# Mutating a minibinder against uridylate kinase

The target was uridylate kinase, or possibly one domain of it, with this sequence: MKIDVVIKVGGSLGTWKGIGKLLDSIERWKGSTNVLVVPGGGVFADLVRAEYRRSRLSERAAHRMAVLAMDQYGLQLCDLASRAEPASSLNQVMQVIRGGRLPVYLPSRSLARRDPFKPSWEVTSDSIAAYIAGLVKADALLLLKSVDGIFARDPKIDPSAPLLPSVARSHLSRYSGVDREFGRWLNGIDCCWIINGTRQARVKEWLESGKTVGTCVVMRGVRQNKQD

The starting design was an 89-residue minibinder: GLEKELKKLKKEYIQIAKDYVKKLKELAKKGKKATDDDWEDALIDYHIAAMYKNPEINDVQAKLGINDNRLFNKYFKYTFKMYEKYRKQ

A model of the two together, with the target as the first chain:
């Protein structure tokens, strides 16, 4: 049994009252596609970040607590949704799928045994989701955010900045919207999109057609024309 | 030269996959003594080793003007099938 799509649910969606209904809708819309949800850190990671900035946590402790925060947010998502079930191992993920439910991955157990990330004060849930997508050999990674995608400039500073319909993987660190290390973890993933999860029609459209309003990450510079 | 380096790197990539399959066989022989964590850790160790080797191969291929993913595709399919085969035992 293969995981086809990893969907990362951004932490900011945890305060949006539609998140439980969205997750249940994803279970219906996915059809025969095998989906694994990876949670962000939610409000739980916000607290870890605040304590780190106040110098009350070492980098190592902050990283470990941020991973635990992803578990806490994942459990919250499973409580808010009727079709979601937590899974702490890849075997449990497969059992949830066989049971006809939406698996939500709780990463702390796996990362406690094998952690490929350098200890860091910065929460890197986007990078962890990309790592998980690579580990399960998913065809696609979808990041659900509370904004429409990646913008040419930070929309908090310049509200007129245009949405970028595509960004080269190698250029991701130039933009706000994903963490600095995210592009490094996309090895082996053919398709990555960033879309607004509060726009439920876009999530449905993406699951059905593989594209929608949002940002597509261009994975490779394979030559398309012999006229270069 | 670069061609000899590429051949060496491909050989190392193949060995990483072979070591992984050997580990899967060992876990299968343990039956119920092999835990879910043992199986997952074997997959993780393989994935991390392959993840670091792939860019080394791609870098040398780019310097040679080569864009060939056949080795990666072959061993991705092979190792995926071997995991399913041995996990069922």
């Amino acid at each position: 049994m293969k995981i086809d799509v990893v969907i990362k649910v951004g932490g900011s969606l945890g305060t949006w009252k539609g998140i439980g209904k969205l997750l249940d809708s994803i279970e219906r819309w996915k059809g025969s596609t095998n989906v694994l949800v990876v949670p962000g850190g939610g409000v739980f990671a916000d607290l870890v970040r605040a304590e780190y900035r106040r110098s009350r946590l070492s980098e190592r402790a902050a990283h470990r607590m941020a991973v635990l925060a992803m578990d806490q947010y994942g459990l919250q998502l499973c409580d808010l949704a009727s079709r979601a079930e937590p899974a702490s191992s890849l075997n449990q993920v497969m059992q949830v799928i066989r049971g006809g439910r939406l698996p939500v991955y709780l990463p702390s157990r796996s990362l406690a045994r094998r952690d490929p990330f350098k200890p860091s004060w910065e929460v890197t849930s986007d990078s962890i989701a990309a790592y998980i997508a690579g580990l399960v050999k998913a065809d696609a990674l979808l990041l659900l955010k509370s904004v429409d995608g990646i913008f040419a400039r930070d929309p908090k500073i310049d509200p007129s900045a245009p949405l970028l319909p595509s960004v080269a993987r190698s250029h991701l660190s130039r933009y706000s919207g994903v963490d600095r290390e995210f592009g490094r973890w996309l090895n082996g993933i053919d398709c990555c999109w960033i879309i607004n999860g509060t726009r439920q029609a876009r999530v449905k459209e993406w699951l059905e057609s593989g594209k929608t309003v949002g940002t597509c990450v261009v994975m490779r510079g394979v030559r398309q024309n012999k006229q270069d | 030269g670069l061609e000899k380096e590429l051949k060496k790197l491909k050989k190392e990539y193949i060995q990483i996959a072979k070591d992984y399959v050997k580990k899967l066989k060992e876990l299968a022989k343990k039956g119920k003594k092999a835990t879910d964590d043992d199986w997952e850790d074997a997959l993780i160790d393989y994935h991390i080793a392959a993840m670091y080797k792939n860019p080394e191969i791609n870098d040398v291929q780019a310097k040679l003007g080569i864009n060939d993913n056949r080795l990666f595709n072959k061993y991705f399919k092979y190792t995926f099938k071997m995991y399913e085969k041995y996990r069922k035992q």

Let's begin with the site. The binder laid its second helix across the target. At one end, its acidic Asp37, Glu40, Asp41 and Asp45 met the target's Arg109, Arg113 and Arg114. Further along, its Leu43, Ile44, His47, Ile48 and Met51 covered a more hydrophobic stretch, including the target's Pro116, Tyr131, Leu135 and Trp185. The binder's third helix reached the target's Met1, Lys2 and Lys137.

Every structure and effect described here came from computational prediction, and none was confirmed by experiment. Each variant was made from, and compared with, the best design so far, which we'll call the working design.

## Tyr52 to His and Asn67 to Asp

The first variant changed binder Tyr52, in the second helix, to His, and Asn67, in a loop, to Asp. The old residues only grazed the target's Pro116 and Val222, respectively. The pair was predicted to outperform the start and became the working design. The new contacts were just as faint, His52 with target Arg184 and Asp67 with target Gln224. They did not explain the gain, and we can't credit either mutation alone.

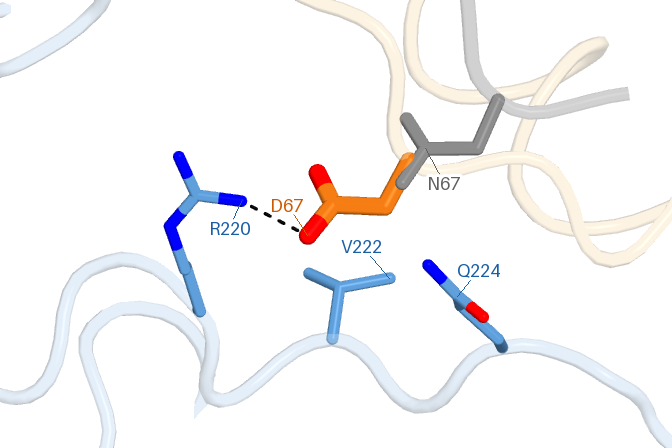
Asn67 to Asp, with the old side chain in gray, the new one in orange, and target Arg220, Val222 and Gln224 in blue. Dashes in these pictures mark polar contacts in a single prediction; the discussion ignores those that don't recur across predictions.

## Ile44 to Tyr and Phe80 to Glu

Binder Ile44, which lay against target Arg114 and Leu135, became Tyr, while Phe80, resting on target Lys2, became Glu. The computed consequence for complex formation was a large loss. No reliable pose emerged. A bulky ring may have crowded the middle of the interface, or the third helix may have missed its aromatic contact.

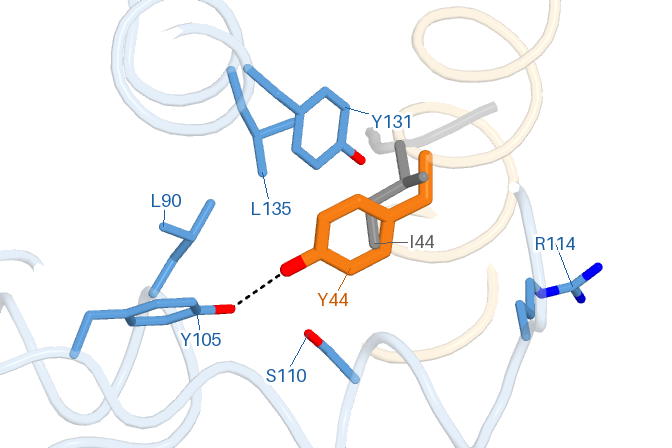
Ile44 to Tyr, among target residues including Leu90, Arg114, Tyr131 and Leu135.

## Glu40 to Arg

Now consider binder Glu40, which became Arg. The glutamate touched target Ser89 and Leu90, hydrogen-bonded to the Leu90 backbone and to Ser110, and formed a salt bridge with Arg113. The predicted outcome was a large loss of affinity, and the binder could not be placed with confidence. Arginine probably failed to replace the carboxylate as a hydrogen-bond acceptor, while bringing positive charge to an already positive patch.

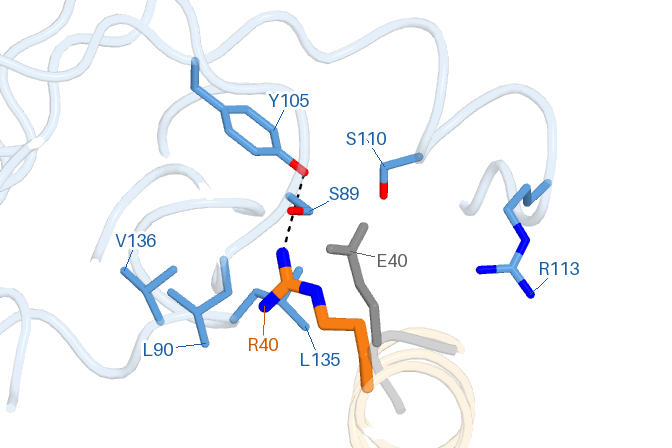
Glu40 to Arg, with target Ser89, Leu90, Ser110 and Arg113.

## Met51 to Tyr

Binder Met51, which leaned on target Trp185, was changed to Tyr. In the prediction, this variant underperformed the working design. Tyr51 kept the tryptophan contact and added a hydrogen bond to its backbone. Elsewhere, binder Phe76 reached target Gly188, while binder Glu84 lost its bond to target Met1. Perhaps flexible, nonpolar methionine fitted this surface more easily; an extra hydrogen bond was no guarantee of improvement.

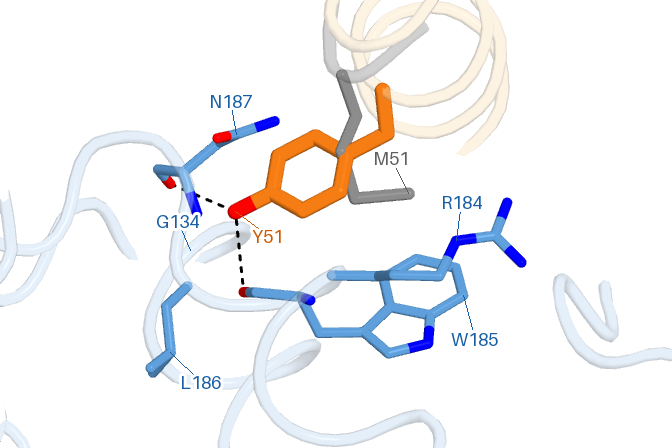
Met51 to Tyr, beside target Arg184, Trp185 and Asn187.

## Tyr46 to Val

Binder Tyr46, in the second helix but without a consistent target contact, became Val. The modelled effect on complex formation was a loss. Valine made no consistent contact either, yet the pose shifted. Direct contacts did not explain this, although a smaller, beta-branched residue could have altered the binder's own packing or its helix.

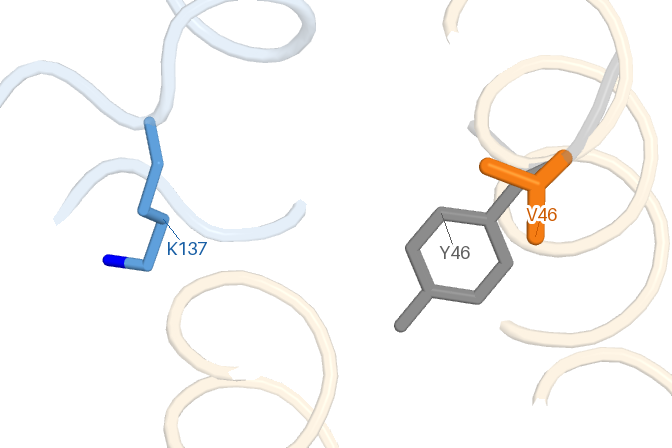
Tyr46 to Val, shown with target Lys137.

## Glu84 to Arg

In the binder's third helix, Glu84, which hydrogen-bonded to the backbone of target Met1, became Arg. Predicted affinity fell. Arg84 merely brushed Met1, so the missing hydrogen bond was a likely cause, possibly compounded by placing a positive charge near target Lys2.

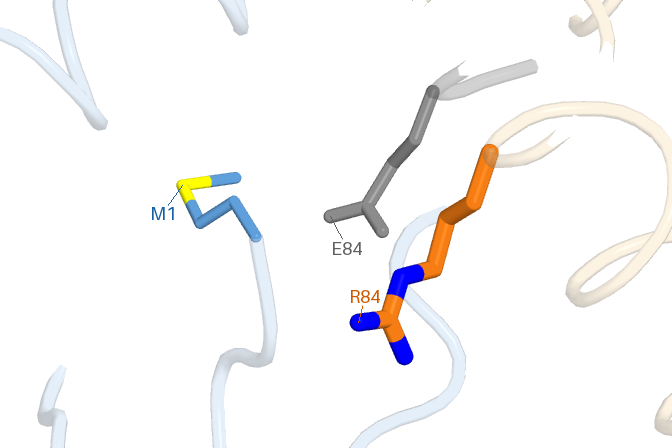
Glu84 to Arg, next to target Met1.

## Leu43 to Val and Glu84 to Ile

This variant changed binder Leu43, which contacted target Leu135, to Val, and Glu84, the partner of target Met1, to Ile. It was predicted to fall far short of the working design, and gave no dependable pose. Valine has less reach than leucine, and isoleucine's side chain cannot hydrogen-bond, so two attachment points may have weakened together.

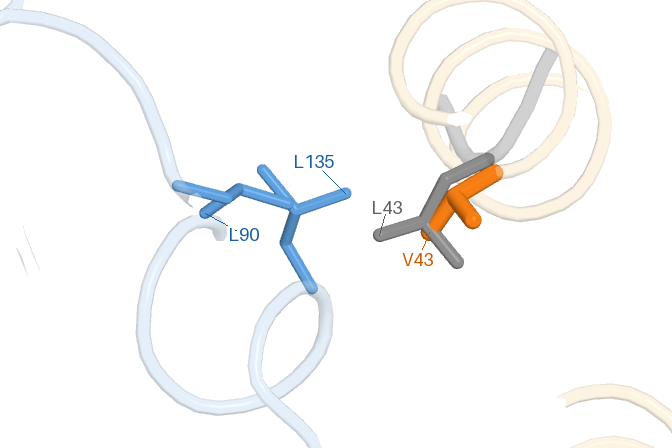
Leu43 to Val, with target Leu90 and Leu135.

## Glu40 to Met and Ile48 to Leu

Binder Glu40, with its polar links to target Leu90, Ser110 and Arg113, became Met, and Ile48, which sat on target Pro116, became Leu. For complex formation, the computed result was a large loss, with no trustworthy placement of the binder. Methionine, like arginine earlier, removed the carboxylate at position 40. That suggested a shared cause, though this variant could not separate its two mutations.

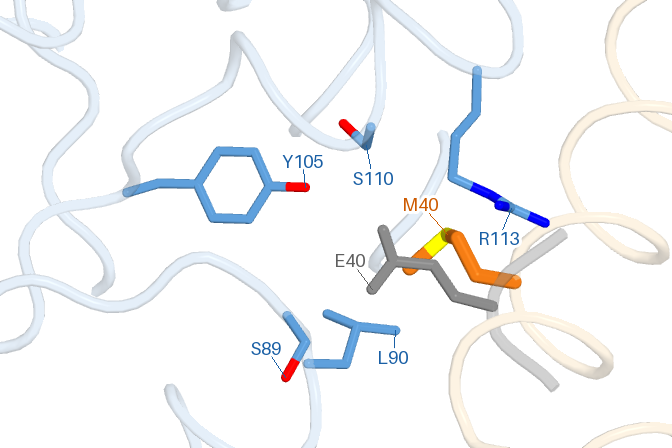
Glu40 to Met, surrounded by target Ser89, Leu90, Tyr105, Ser110 and Arg113.

## Pro55 to Phe

Further along the second helix, binder Pro55, which only skimmed target Asn187, became Phe. The prediction was a large gain of affinity, and this variant became the working design, retaining His52 and Asp67.

Look at what moved. Phe55 settled against target Arg184 and Trp185, and the pose shifted. Binder Ile48 gained contact with target Arg114, while His52 met target Pro116 and hydrogen-bonded to its backbone. In exchange, binder Asp37 and Glu40 gave up their salt bridges to target Arg113. The ring probably supplied a broad nonpolar contact that proline could not, and removing a proline may also have relaxed the helix.

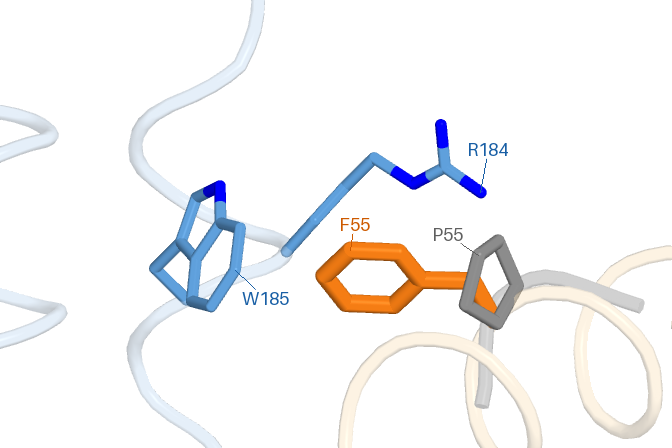
Pro55 to Phe, with the old binder laid onto the new pose beside target Arg184 and Trp185.

## Asn69 to Gln

Binder Asn69, a loop residue in glancing contact with target Arg169, was lengthened to Gln. The variant roughly matched the working design in the prediction and was not kept. Gln69 formed a hydrogen bond to target Asn187, but such a bond may do little more than replace one made with water.

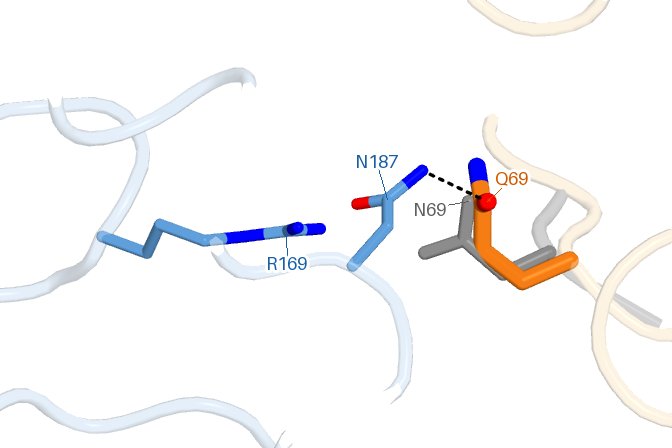
Asn69 to Gln, with target Arg169 and Asn187.

## Ile48 to Leu

Binder Ile48, by now touching target Arg114, Pro116 and Tyr131, was changed to Leu on its own. The modelled consequence was a loss in complex formation. Leu48 kept Pro116 and Tyr131 but missed Arg114. Binder His52 also lost its hold on Pro116, and Asp59 its salt bridge to target Arg184. These side chains are isomers, so shape seemed to matter here. The drop was milder than with Glu40 to Met included, hinting that position 40 contributed then, although the working design had since changed.

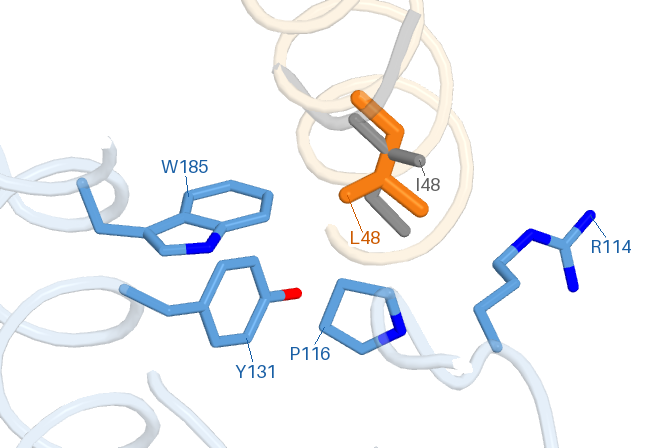
Ile48 to Leu, among target Arg114, Pro116, Tyr131 and Trp185.

## His47 to Asp

Binder His47 nestled against target Tyr131, Gly134 and Leu135 and hydrogen-bonded to the Leu135 backbone. Changing it to Asp brought a large loss of predicted affinity. Asp47 still touched Leu135 and gained a salt bridge to target Lys137, but its other contacts disappeared, as did the packing of binder His52 against target Pro116. A new charge pair apparently could not replace a well-fitted ring.

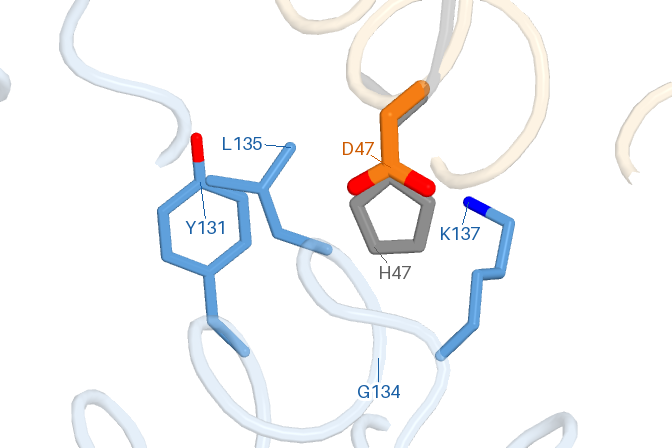
His47 to Asp, with target Tyr131, Gly134, Leu135 and Lys137.

## Asn54 to Ala and Asn73 to Lys

Binder Asn54, which lightly touched target Asn187, became Ala, and Asn73, a third-helix residue with no regular target partner, became Lys. The variant was predicted to stand about level with the working design, which stayed in place. Ala54 still grazed Asn187, while Lys73 contacted target Gly188 and formed a salt bridge with Asp190. Binder His47 and Asn58 gained hydrogen bonds too. The added contacts did not explain the flat result.

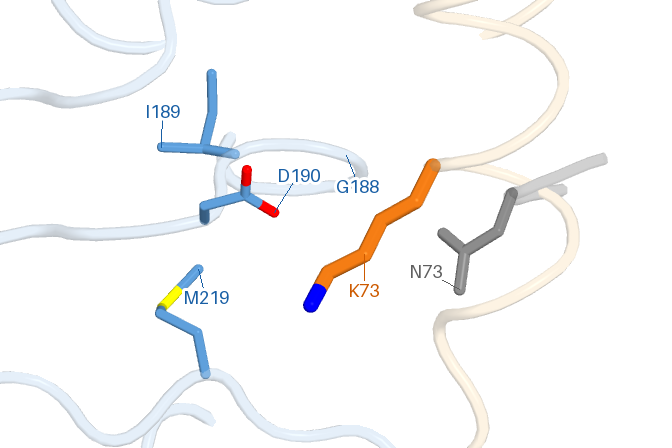
Asn73 to Lys, near target Gly188, Ile189, Asp190 and Met219.

## Asn69 to Gln and Phe76 to Lys

Here binder Asn69, near target Arg169, again became Gln, and Phe76, lying against target Lys137 and Gly188, became Lys. This made essentially no difference to computed complex formation, and neither mutation was carried forward. Lys76 kept the Lys137 contact and hydrogen-bonded to the Gly188 backbone, while binder Gln69 and Asn54 bonded to target Asn187. Polar contacts may have offset the lost ring.

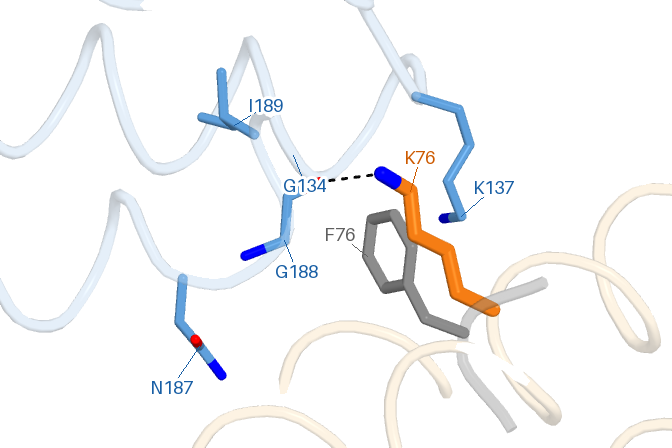
Phe76 to Lys, with target Lys137, Asn187, Gly188 and Ile189.

## Leu43 to Met and Met51 to Gln

Binder Leu43, on target Leu135, became Met, and Met51, on target Trp185, became Gln. The predicted outcome was a loss of affinity. Both contacts survived, with Met43 also reaching target Leu90 and Gln51 hydrogen-bonding to target Asn187. As with tyrosine, a more polar residue at position 51 may have suited the tryptophan less well, but position 43 could equally have been responsible.

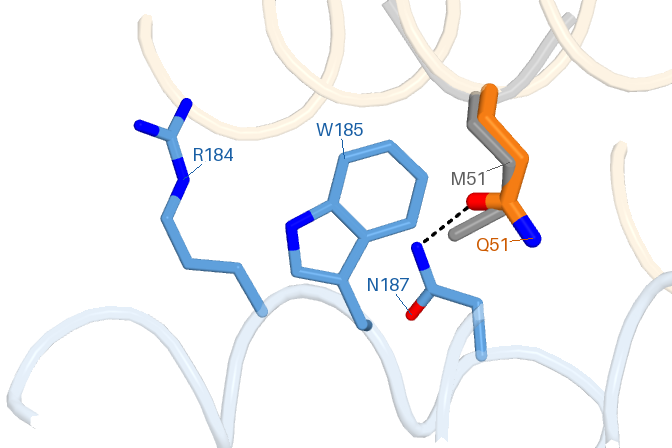
Met51 to Gln, alongside target Arg184, Trp185 and Asn187.

## Asp41 to Ser and Ile48 to Glu

Binder Asp41, salt-bridged to target Arg113 and Arg114, became Ser, while Ile48, against target Arg114, Pro116 and Tyr131, became Glu. The pair was predicted to underperform the working design by a wide margin. Ser41 hydrogen-bonded to Arg113, and Glu48 paired with Arg114 but left Tyr131. Binder Asp45 also stopped packing against Arg114. Moving negative charge from the acidic cluster into a hydrophobic position plausibly cost something at both places.

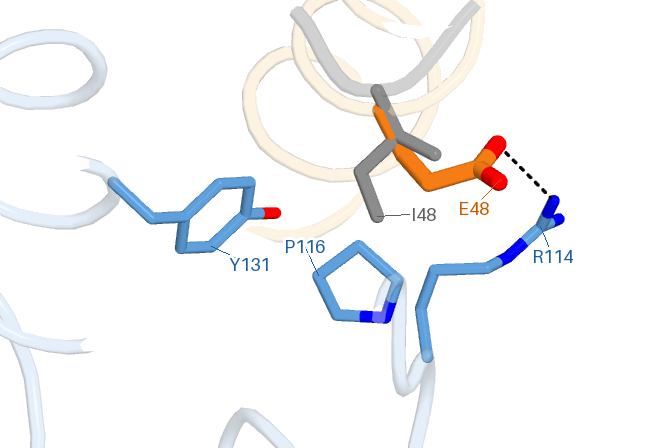
Ile48 to Glu, with target Arg114, Pro116 and Tyr131.

## Phe76 to Lys

Binder Phe76, the neighbour of target Lys137 and Gly188, was also changed to Lys alone. Modelled complex formation was about the same, and the working design kept its phenylalanine. Lys76 again touched Lys137 and bonded to the Gly188 backbone, and binder Asn54 again bonded to target Asn187. Lysine's long carbon chain and polar tip seemed an adequate substitute for the ring.

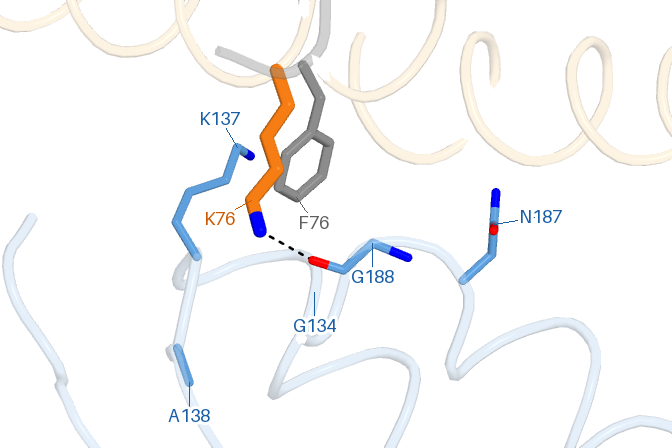
Phe76 to Lys, beside target Lys137, Ala138, Asn187 and Gly188.

## His47 to Leu and Phe76 to Leu

Leucine replaced both binder His47, which contacted target Tyr131, Gly134 and Leu135, and Phe76, which contacted target Lys137 and Gly188. Predicted affinity dropped sharply. Leu47 retained only Leu135, without the hydrogen bond, and Leu76 scarcely reached its neighbours. Given the earlier single mutations, losing His47 was the likelier cause, though Leu76 may have contributed.

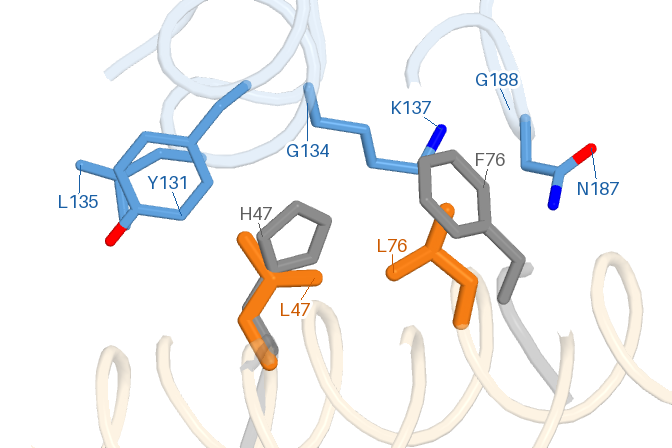
His47 to Leu and Phe76 to Leu, with target Tyr131, Gly134, Leu135, Lys137 and Gly188.

## The resulting design

The best design overall carried Tyr52 to His, Asn67 to Asp and Pro55 to Phe. It was predicted to be far better than the start, with a confidently modelled interface.

Its sequence was: GLEKELKKLKKEYIQIAKDYVKKLKELAKKGKKATDDDWEDALIDYHIAAMHKNFEINDVQAKLGIDDNRLFNKYFKYTFKMYEKYRKQ

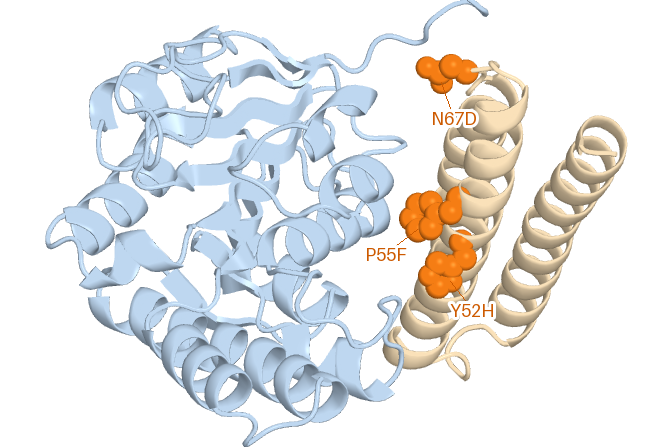
The whole final complex, with the target in pale blue, the binder in pale orange, and the side chains that differ from the start as orange spheres.

## What this target wanted from a binder

So what should we take away? The predictions favored a helix with an acidic end facing the target's Arg109, Arg113 and Arg114. Binder Asp37, Asp41 and Asp45 supplied the salt bridges, and Glu40 bonded to the backbone of target Leu90. In the middle, they favored closely fitted nonpolar side chains at binder Leu43, Ile44, Ile48 and Met51, with His47 providing both a ring and a hydrogen bond. The evidence for positions 41, 43 and 44 came only from paired mutations, and positions 37 and 45 were never varied.

The largest predicted gain came from an aromatic ring at binder position 55, against target Arg184 and Trp185. The predictions also favored keeping binder Tyr46 and Glu84, while positions 54, 69, 73 and 76 tolerated some change without benefit.

They disfavored reversing the charge at binder positions 40 or 84, replacing His47, altering the branching at position 48, and, more tentatively, making the hydrophobic middle more polar. On this surface, an added hydrogen bond or salt bridge was often not enough, and the predictions favored preserving the central fit while extending its nonpolar contact.